Antibody designs against RsfS

The target is ribosomal silencing factor RsfS from Planctomycetota.

Target sequence: MIPEKEKKKAENFAVEMARLISDRHFSDVVVLDLCGQNPAVEYLVIATGTSDRQTRSVAEELVKEAKHTGFEAFGKAGCEQGRWILLDFVDVVVHLFESEFREYYDLELLWGDAKQIQWQEN

Starting antibody Fv, with heavy (HC) and light (LC) chains each numbered sequentially: VH: QVQLQQSGAELVKPGASVKLSCKASGYTSPYAFDQWVKQRPGQGLEWIGEIQELWPLLNYNQKFKGKATLTVDTSSSTAYMQLSSLTSEDSAVYYCANSILYDEYWGQGTTLTVSS VL: DVVMTQTPLSLPVSLGDQASISCRSSQSLLTKKGNTFLHWYLQKPGQSPKLLIYKVSNRASGVPDRFSGSGSGTDFTLKISRVEAEDLGVYFCSQVLGGKPTFGGGTKLEIK

In silico complex, binder last:
Amino acid sequence: MIPEKEKKKAENFAVEMARLISDRHFSDVVVLDLCGQNPAVEYLVIATGTSDRQTRSVAEELVKEAKHTGFEAFGKAGCEQGRWILLDFVDVVVHLFESEFREYYDLELLWGDAKQIQWQEN
Amino acid sequence: QVQLQQSGAELVKPGASVKLSCKASGYTSPYAFDQWVKQRPGQGLEWIGEIQELWPLLNYNQKFKGKATLTVDTSSSTAYMQLSSLTSEDSAVYYCANSILYDEYWGQGTTLTVSS
Amino acid sequence: DVVMTQTPLSLPVSLGDQASISCRSSQSLLTKKGNTFLHWYLQKPGQSPKLLIYKVSNRASGVPDRFSGSGSGTDFTLKISRVEAEDLGVYFCSQVLGGKPTFGGGTKLEIK
Repeated sequence: MIPEKEKKKAENFAVEMARLISDRHFSDVVVLDLCGQNPAVEYLVIATGTSDRQTRSVAEELVKEAKHTGFEAFGKAGCEQGRWILLDFVDVVVHLFESEFREYYDLELLWGDAKQIQWQEN
Repeated sequence: QVQLQQSGAELVKPGASVKLSCKASGYTSPYAFDQWVKQRPGQGLEWIGEIQELWPLLNYNQKFKGKATLTVDTSSSTAYMQLSSLTSEDSAVYYCANSILYDEYWGQGTTLTVSS
Repeated sequence: DVVMTQTPLSLPVSLGDQASISCRSSQSLLTKKGNTFLHWYLQKPGQSPKLLIYKVSNRASGVPDRFSGSGSGTDFTLKISRVEAEDLGVYFCSQVLGGKPTFGGGTKLEIK
């Protein structure tokens, strides 16, 4: 568990990432608060991309934007040339999936006790 | 190419615990899952659960919750499955597999015999 | 749980024969996005299972084209057009809905 102030910063960052991802026409964008179910990760941002090229380009954009807000990428990994990209910002992990990978692994079901965070603007 | 080497056969008494290992050599994807499967002699396959190597994402078959505990040691590229409170029903061959989608690599299996 | 039922349990053949194995699921395997995560495995004598067919009809790497899969919804078939000695063993179908794989009981392909 991290301090409440740092948890709120992580939430705001996750919401910002979700909005940027959505603005880039990714689908099924969700933000999950893991509610302490994982000792290292507070939030997941999960989205479905439309092409390998767009997904890789947006991943690079997210890393650059995150640096401006003080969330430095701790790790970045791609599976099968952009079919599943993971961006590890420590308290927040972003998963950019190809549709088939998203259905196959079903991370939302795995974290079924997680709380969905409203990320859309009012 | 990935090769999985599982620990050797085990003969144990009822009520004991055992820890089976599965060591990978070669490159594995950081997104891969280490999966475990049970096969009793002459019978089908039963999925036990999986653990993702990058994250401790754990997914258990409900039947095996409390029976099996999956862990991974990334520094040694070794996955482990501990089986507790052993009974004769736990006698089986146990396979590990390392997979990402349809890219799968299987270990050779470990025979566990639970006998008084 | 999704129950997978295979028939027959044993399939004796002569080399060169066509073989057909059936697999039925207790519920439709069609996902909202149109995928069907139905797979076939072969376990040769003394070996671990190996992925043979994924997503109903796609051959895994190195699998000969004499293997074909078909089906939809709840009913699926694996066909071997000309059985060779290396094809003998136990065939399993499997499914992955909701992140929980389940397997059929197996079909032993053996020489008459």

All structures and binding outcomes here come from prediction, with nothing measured at the bench.

1. HC Q52M + HC D103Y is predicted to destabilize the complex relative to the starting design. The methionine rests against target W84, which the glutamine only grazed, while neither side chain at HC 103 engages the target. HC L101 loses its packing with target Y105, which may outweigh the gain.

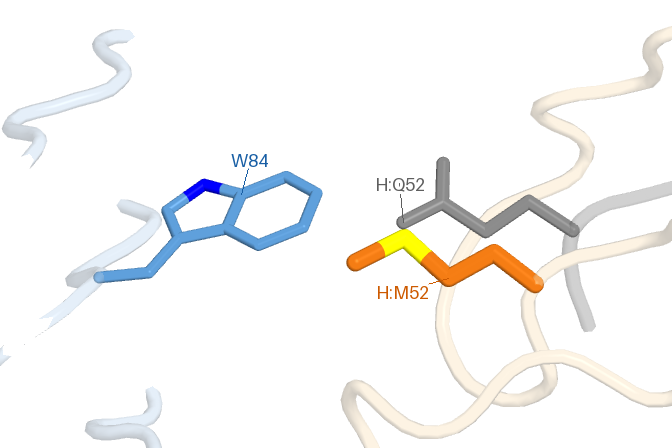
HC Q52M beside target W84, with the old side chain gray, the new one orange and target residues blue. Throughout, dashed lines are the polar contacts of just the one model drawn; a bond that most other predictions lack is treated as absent in the text.

2. HC Y31D + HC Y102K comes out far behind in the prediction. The HC Y31 ring lay across target A77–C79 and W84–L86, hydrogen-bonding to backbone there, and HC Y102 bonded to target E100 and packed against Y104. The variant cannot be placed reliably, so the cost of trading both rings for charges is only an inference.

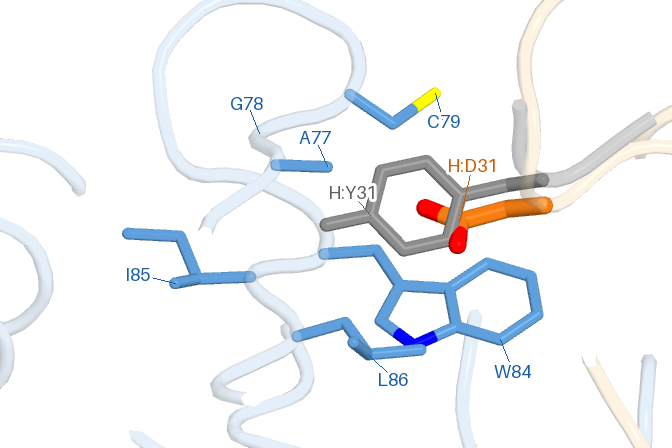
HC Y31D laid onto the earlier pose, near target A77–C79 and W84–L86.

3. HC Y31S + HC I100R is predicted to diminish binding. Serine, much shorter than tyrosine, just brushes target W84. The arginine finds a hydrogen bond to target Q81 and packs on F101, but gives up the isoleucine's contacts with W84 and Y105. Poorer coverage of these aromatics is a plausible cost.

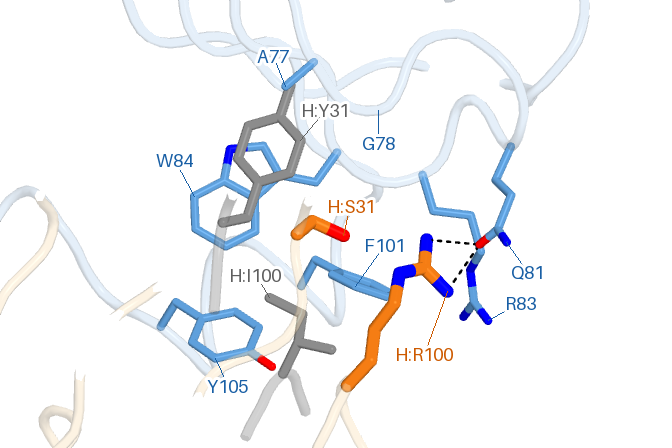
HC Y31S + HC I100R with target A77, G78, Q81, W84, F101 and Y105.

4. HC L58Y + LC F37I comes out behind in the prediction. HC L58 hardly reached target L110, whereas LC F37 lay against target E100, E103 and Y104. That makes the lost ring the likelier cause, though there is no trustworthy pose to confirm it.

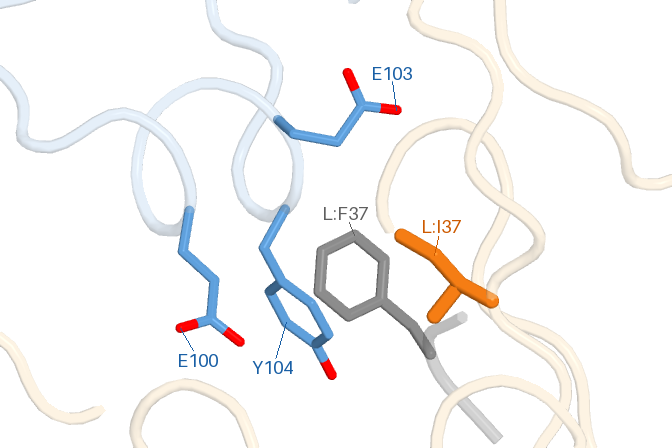
LC F37I with target E100, E103 and Y104.

5. HC Y31G + LC F37H is predicted to destabilize the complex. Glycine leaves the tyrosine's patch almost bare, and histidine keeps target E103 and Y104 but lets go of E100. The hydrogen bonds from HC Y102 to target E100 and from LC K33 to target E103 also disappear, so both sites may contribute.

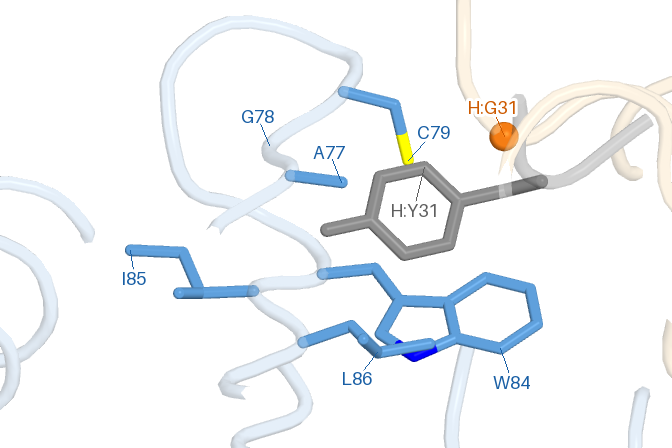
HC Y31G with target A77–C79 and W84–L86.

6. HC Y31Q + HC L57Y comes out ahead in the prediction and becomes the working design. Glutamine covers less than tyrosine, but is long enough to pack on target A77 and W84 while its amide bonds to the backbone of G78 and W84. The larger side chain at HC 57 keeps target L110 and adds L107. Either change could be responsible.

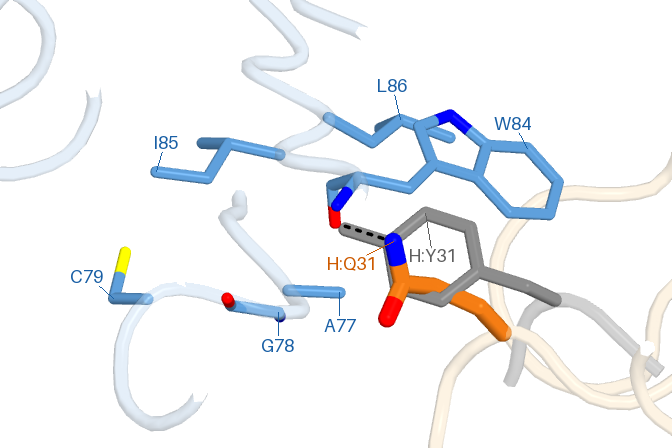
HC Y31Q with target A77–C79 and W84–L86.

7. HC I100L + HC Y102G is predicted to diminish binding relative to the new working design. Leucine retains target W84 and F101 and adds Y105. Glycine, however, forfeits the tyrosine's hydrogen bond to target E100 and its packing on Y104, which looks like the larger effect.

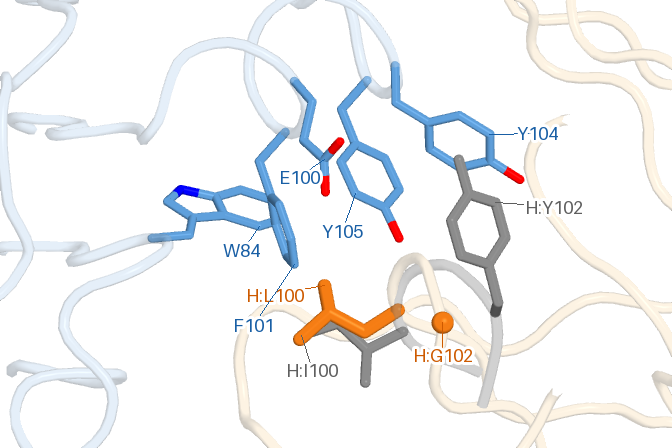
HC I100L + HC Y102G with target W84, E100, F101, Y104 and Y105.

8. HC W55K + HC Y57L leaves predicted binding about the same, and the working design stands. The tryptophan packed on target D88; lysine forms a salt bridge with it, bonds to the backbone of A40 and V90, and lies along V41 and V93. At HC 57, leucine trades target L107 and L110 for W111. Gains and losses may cancel.

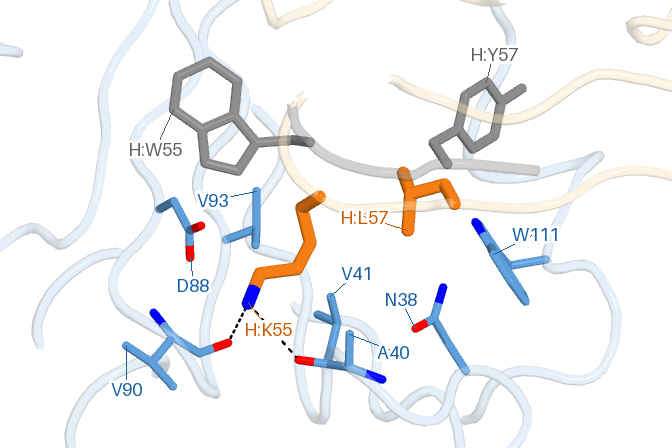
HC W55K + HC Y57L with target A40, V41, D88, V90, V93 and W111.

9. With HC Y102E + LC G98Y, the design comes out behind in the prediction. The new LC tyrosine packs on target L109, which glycine scarcely reached. But glutamate puts a negative charge beside target E100, where HC Y102 made a hydrogen bond, so repulsion and the missing ring probably dominate.

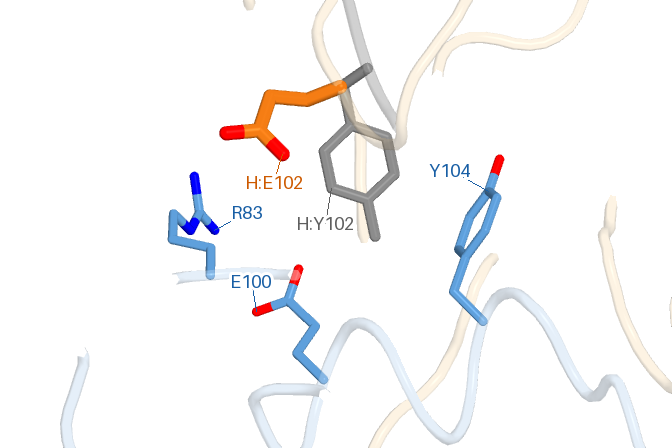
HC Y102E with target R83, E100 and Y104.

10. HC W55L alone is predicted to stabilize the complex, and it joins the working design. Where tryptophan leaned on the acidic target D88, leucine settles against W84 and H95, apparently a better setting for a nonpolar side chain. HC L101 also regains target Y105, and LC K33 picks up a hydrogen bond to target S99.

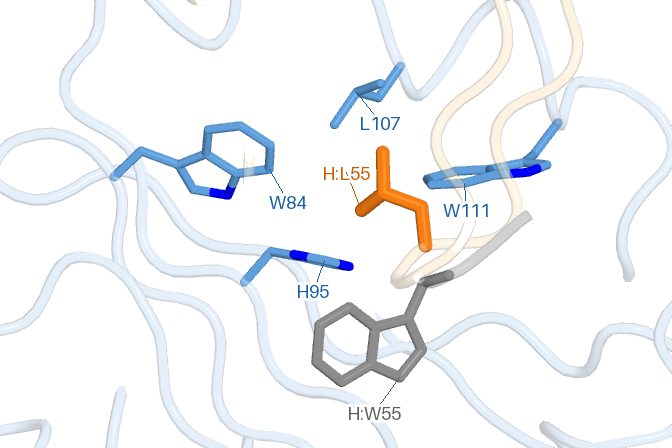
HC W55L with target W84, H95, L107 and W111, the old binder laid onto the new pose.

11. HC E50D makes no appreciable difference to the prediction and is not kept. Glutamate only skimmed target Y105, and the shorter aspartate has no lasting contact. HC Y57 slips off target L110 without evident cost.

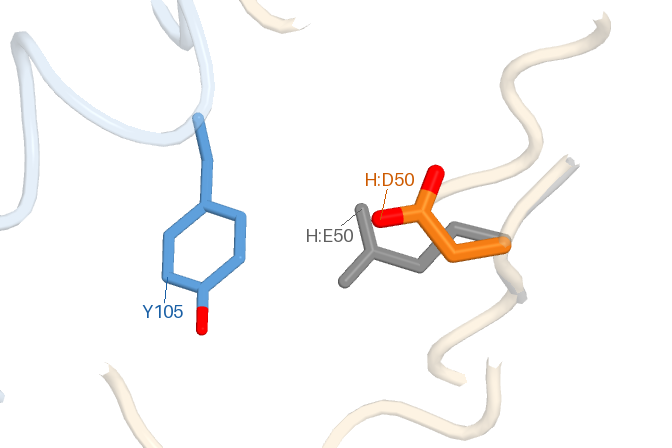
HC E50D near target Y105, the old binder laid onto the new pose.

12. HC Y57M + HC I100T is predicted to destabilize the complex. Methionine keeps target L110 but loses L107 and the bond that tyrosine now makes to the Y105 backbone. HC 100 is marginal before and after. Hydrogen bonds from HC Q31, HC L101 and HC Y102 go too, suggesting a wider disturbance.

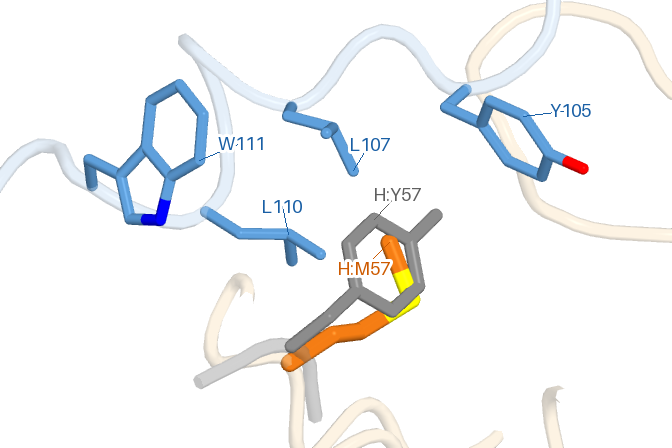
HC Y57M with target Y105, L107, L110 and W111.

13. LC G98S comes out level in the prediction, so glycine stays. Glycine sat at the fringe of target D106 and L109, and serine only grazes D106, leaving little to gain or lose.

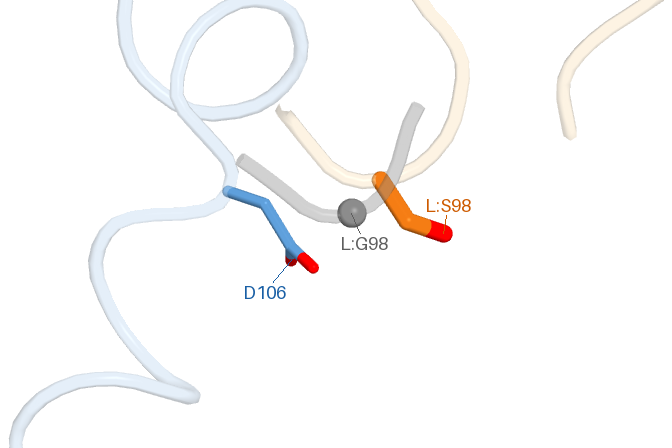
LC G98S near target D106.

14. HC L55E + LC G98D is predicted to diminish binding sharply. Glutamate hydrogen-bonds to target H95 and touches V93, but abandons the leucine's packing on W84 and H95. The aspartate makes almost no contact. Both add negative charge against an acidic target, which could explain the size of the drop.

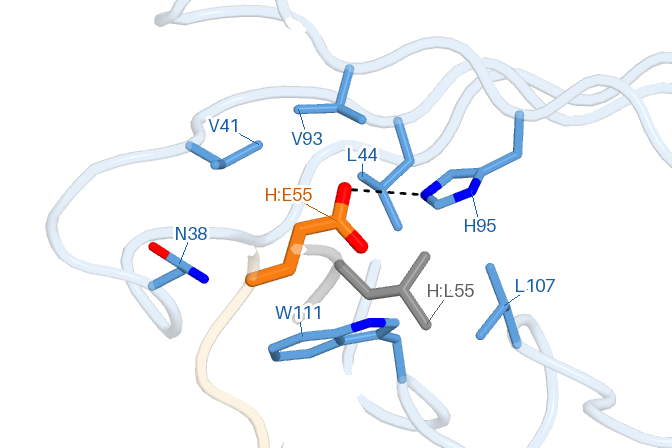
HC L55E with target V41, L44, V93, H95, L107 and W111.

15. HC L54I + HC L55E also falls behind in the prediction, though less steeply. Isoleucine packs on target L86 as leucine did, while glutamate again exchanges packing for a bond to target H95. Suspicion falls on the acid, which sits in largely nonpolar surroundings near target D88.

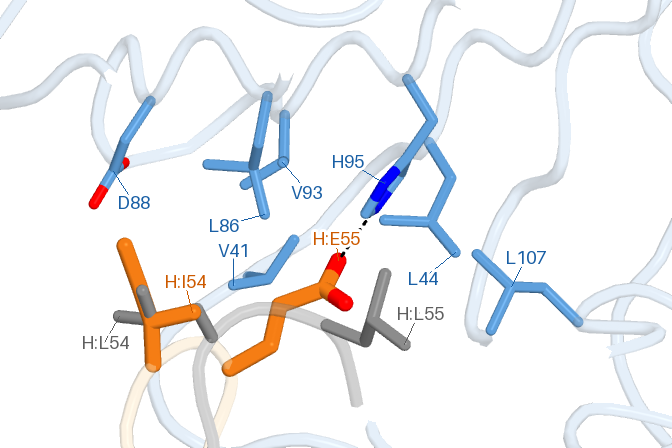
HC L54I + HC L55E with target L86, D88, V93 and H95.

16. HC Y57I + HC L101W is predicted to boost binding and becomes the working design. Isoleucine holds target L107 and L110 without the tyrosine's hydrogen bond. Tryptophan keeps the backbone bond to target Y105 and the contact with F101, and trades packing on Y104 and Y105 for R83, E98 and E100. Its broad ring may suit the aliphatic stems of those charged residues, but neither change is tested alone.

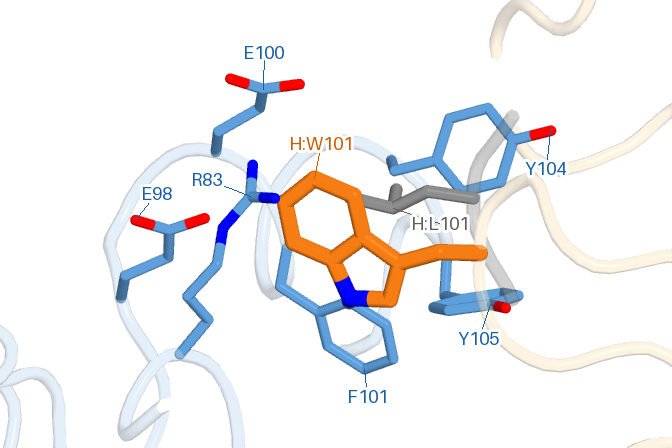
HC L101W with target R83, E98, E100, F101, Y104 and Y105.

The best design carries HC Y31Q + HC W55L + HC L57I + HC L101W, with the LC unchanged. It comes out far ahead of the start in the prediction, with moderate confidence in the modelled interface.

Final sequences: VH: QVQLQQSGAELVKPGASVKLSCKASGYTSPQAFDQWVKQRPGQGLEWIGEIQELLPILNYNQKFKGKATLTVDTSSSTAYMQLSSLTSEDSAVYYCANSIWYDEYWGQGTTLTVSS VL: DVVMTQTPLSLPVSLGDQASISCRSSQSLLTKKGNTFLHWYLQKPGQSPKLLIYKVSNRASGVPDRFSGSGSGTDFTLKISRVEAEDLGVYFCSQVLGGKPTFGGGTKLEIK

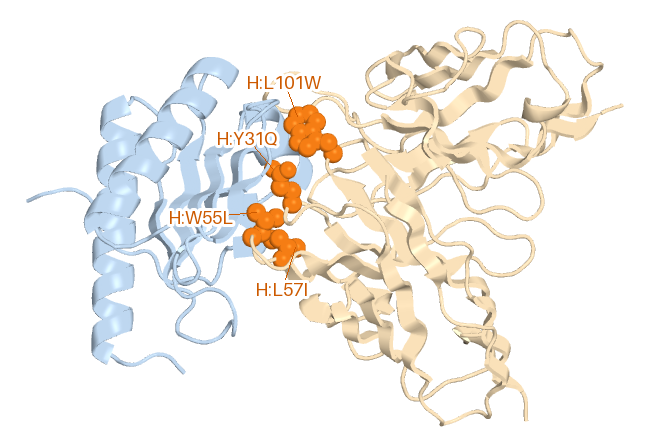
The final complex, target pale blue and binder pale orange, with side chains that differ from the start as orange spheres.

The predictions favor covering the target's exposed strand residues and neighboring nonpolar helix residues. At HC 31 they favor a side chain long enough to pack on target W84 and bond to nearby backbone, as glutamine does. Leucine at HC 55, the only gain traced to a single change, meets target W84, H95, L107 and W111 in the final model. HC 57 does well with isoleucine or tyrosine spanning target L107 and L110.

Around target E100–Y105, the predictions favor aromatics at HC W101, HC Y102 and LC F37. These are backed by hydrogen bonds from LC T31, LC K33 and LC N35 to target E103, and a salt bridge from LC K55 to target E100.

They disfavor glutamate at HC 55, glycine, serine or aspartate at HC 31, and replacing HC Y102 or LC F37, although each of those was seen only alongside another change. Small substitutions at HC 50 and LC 98 offer no predicted gain.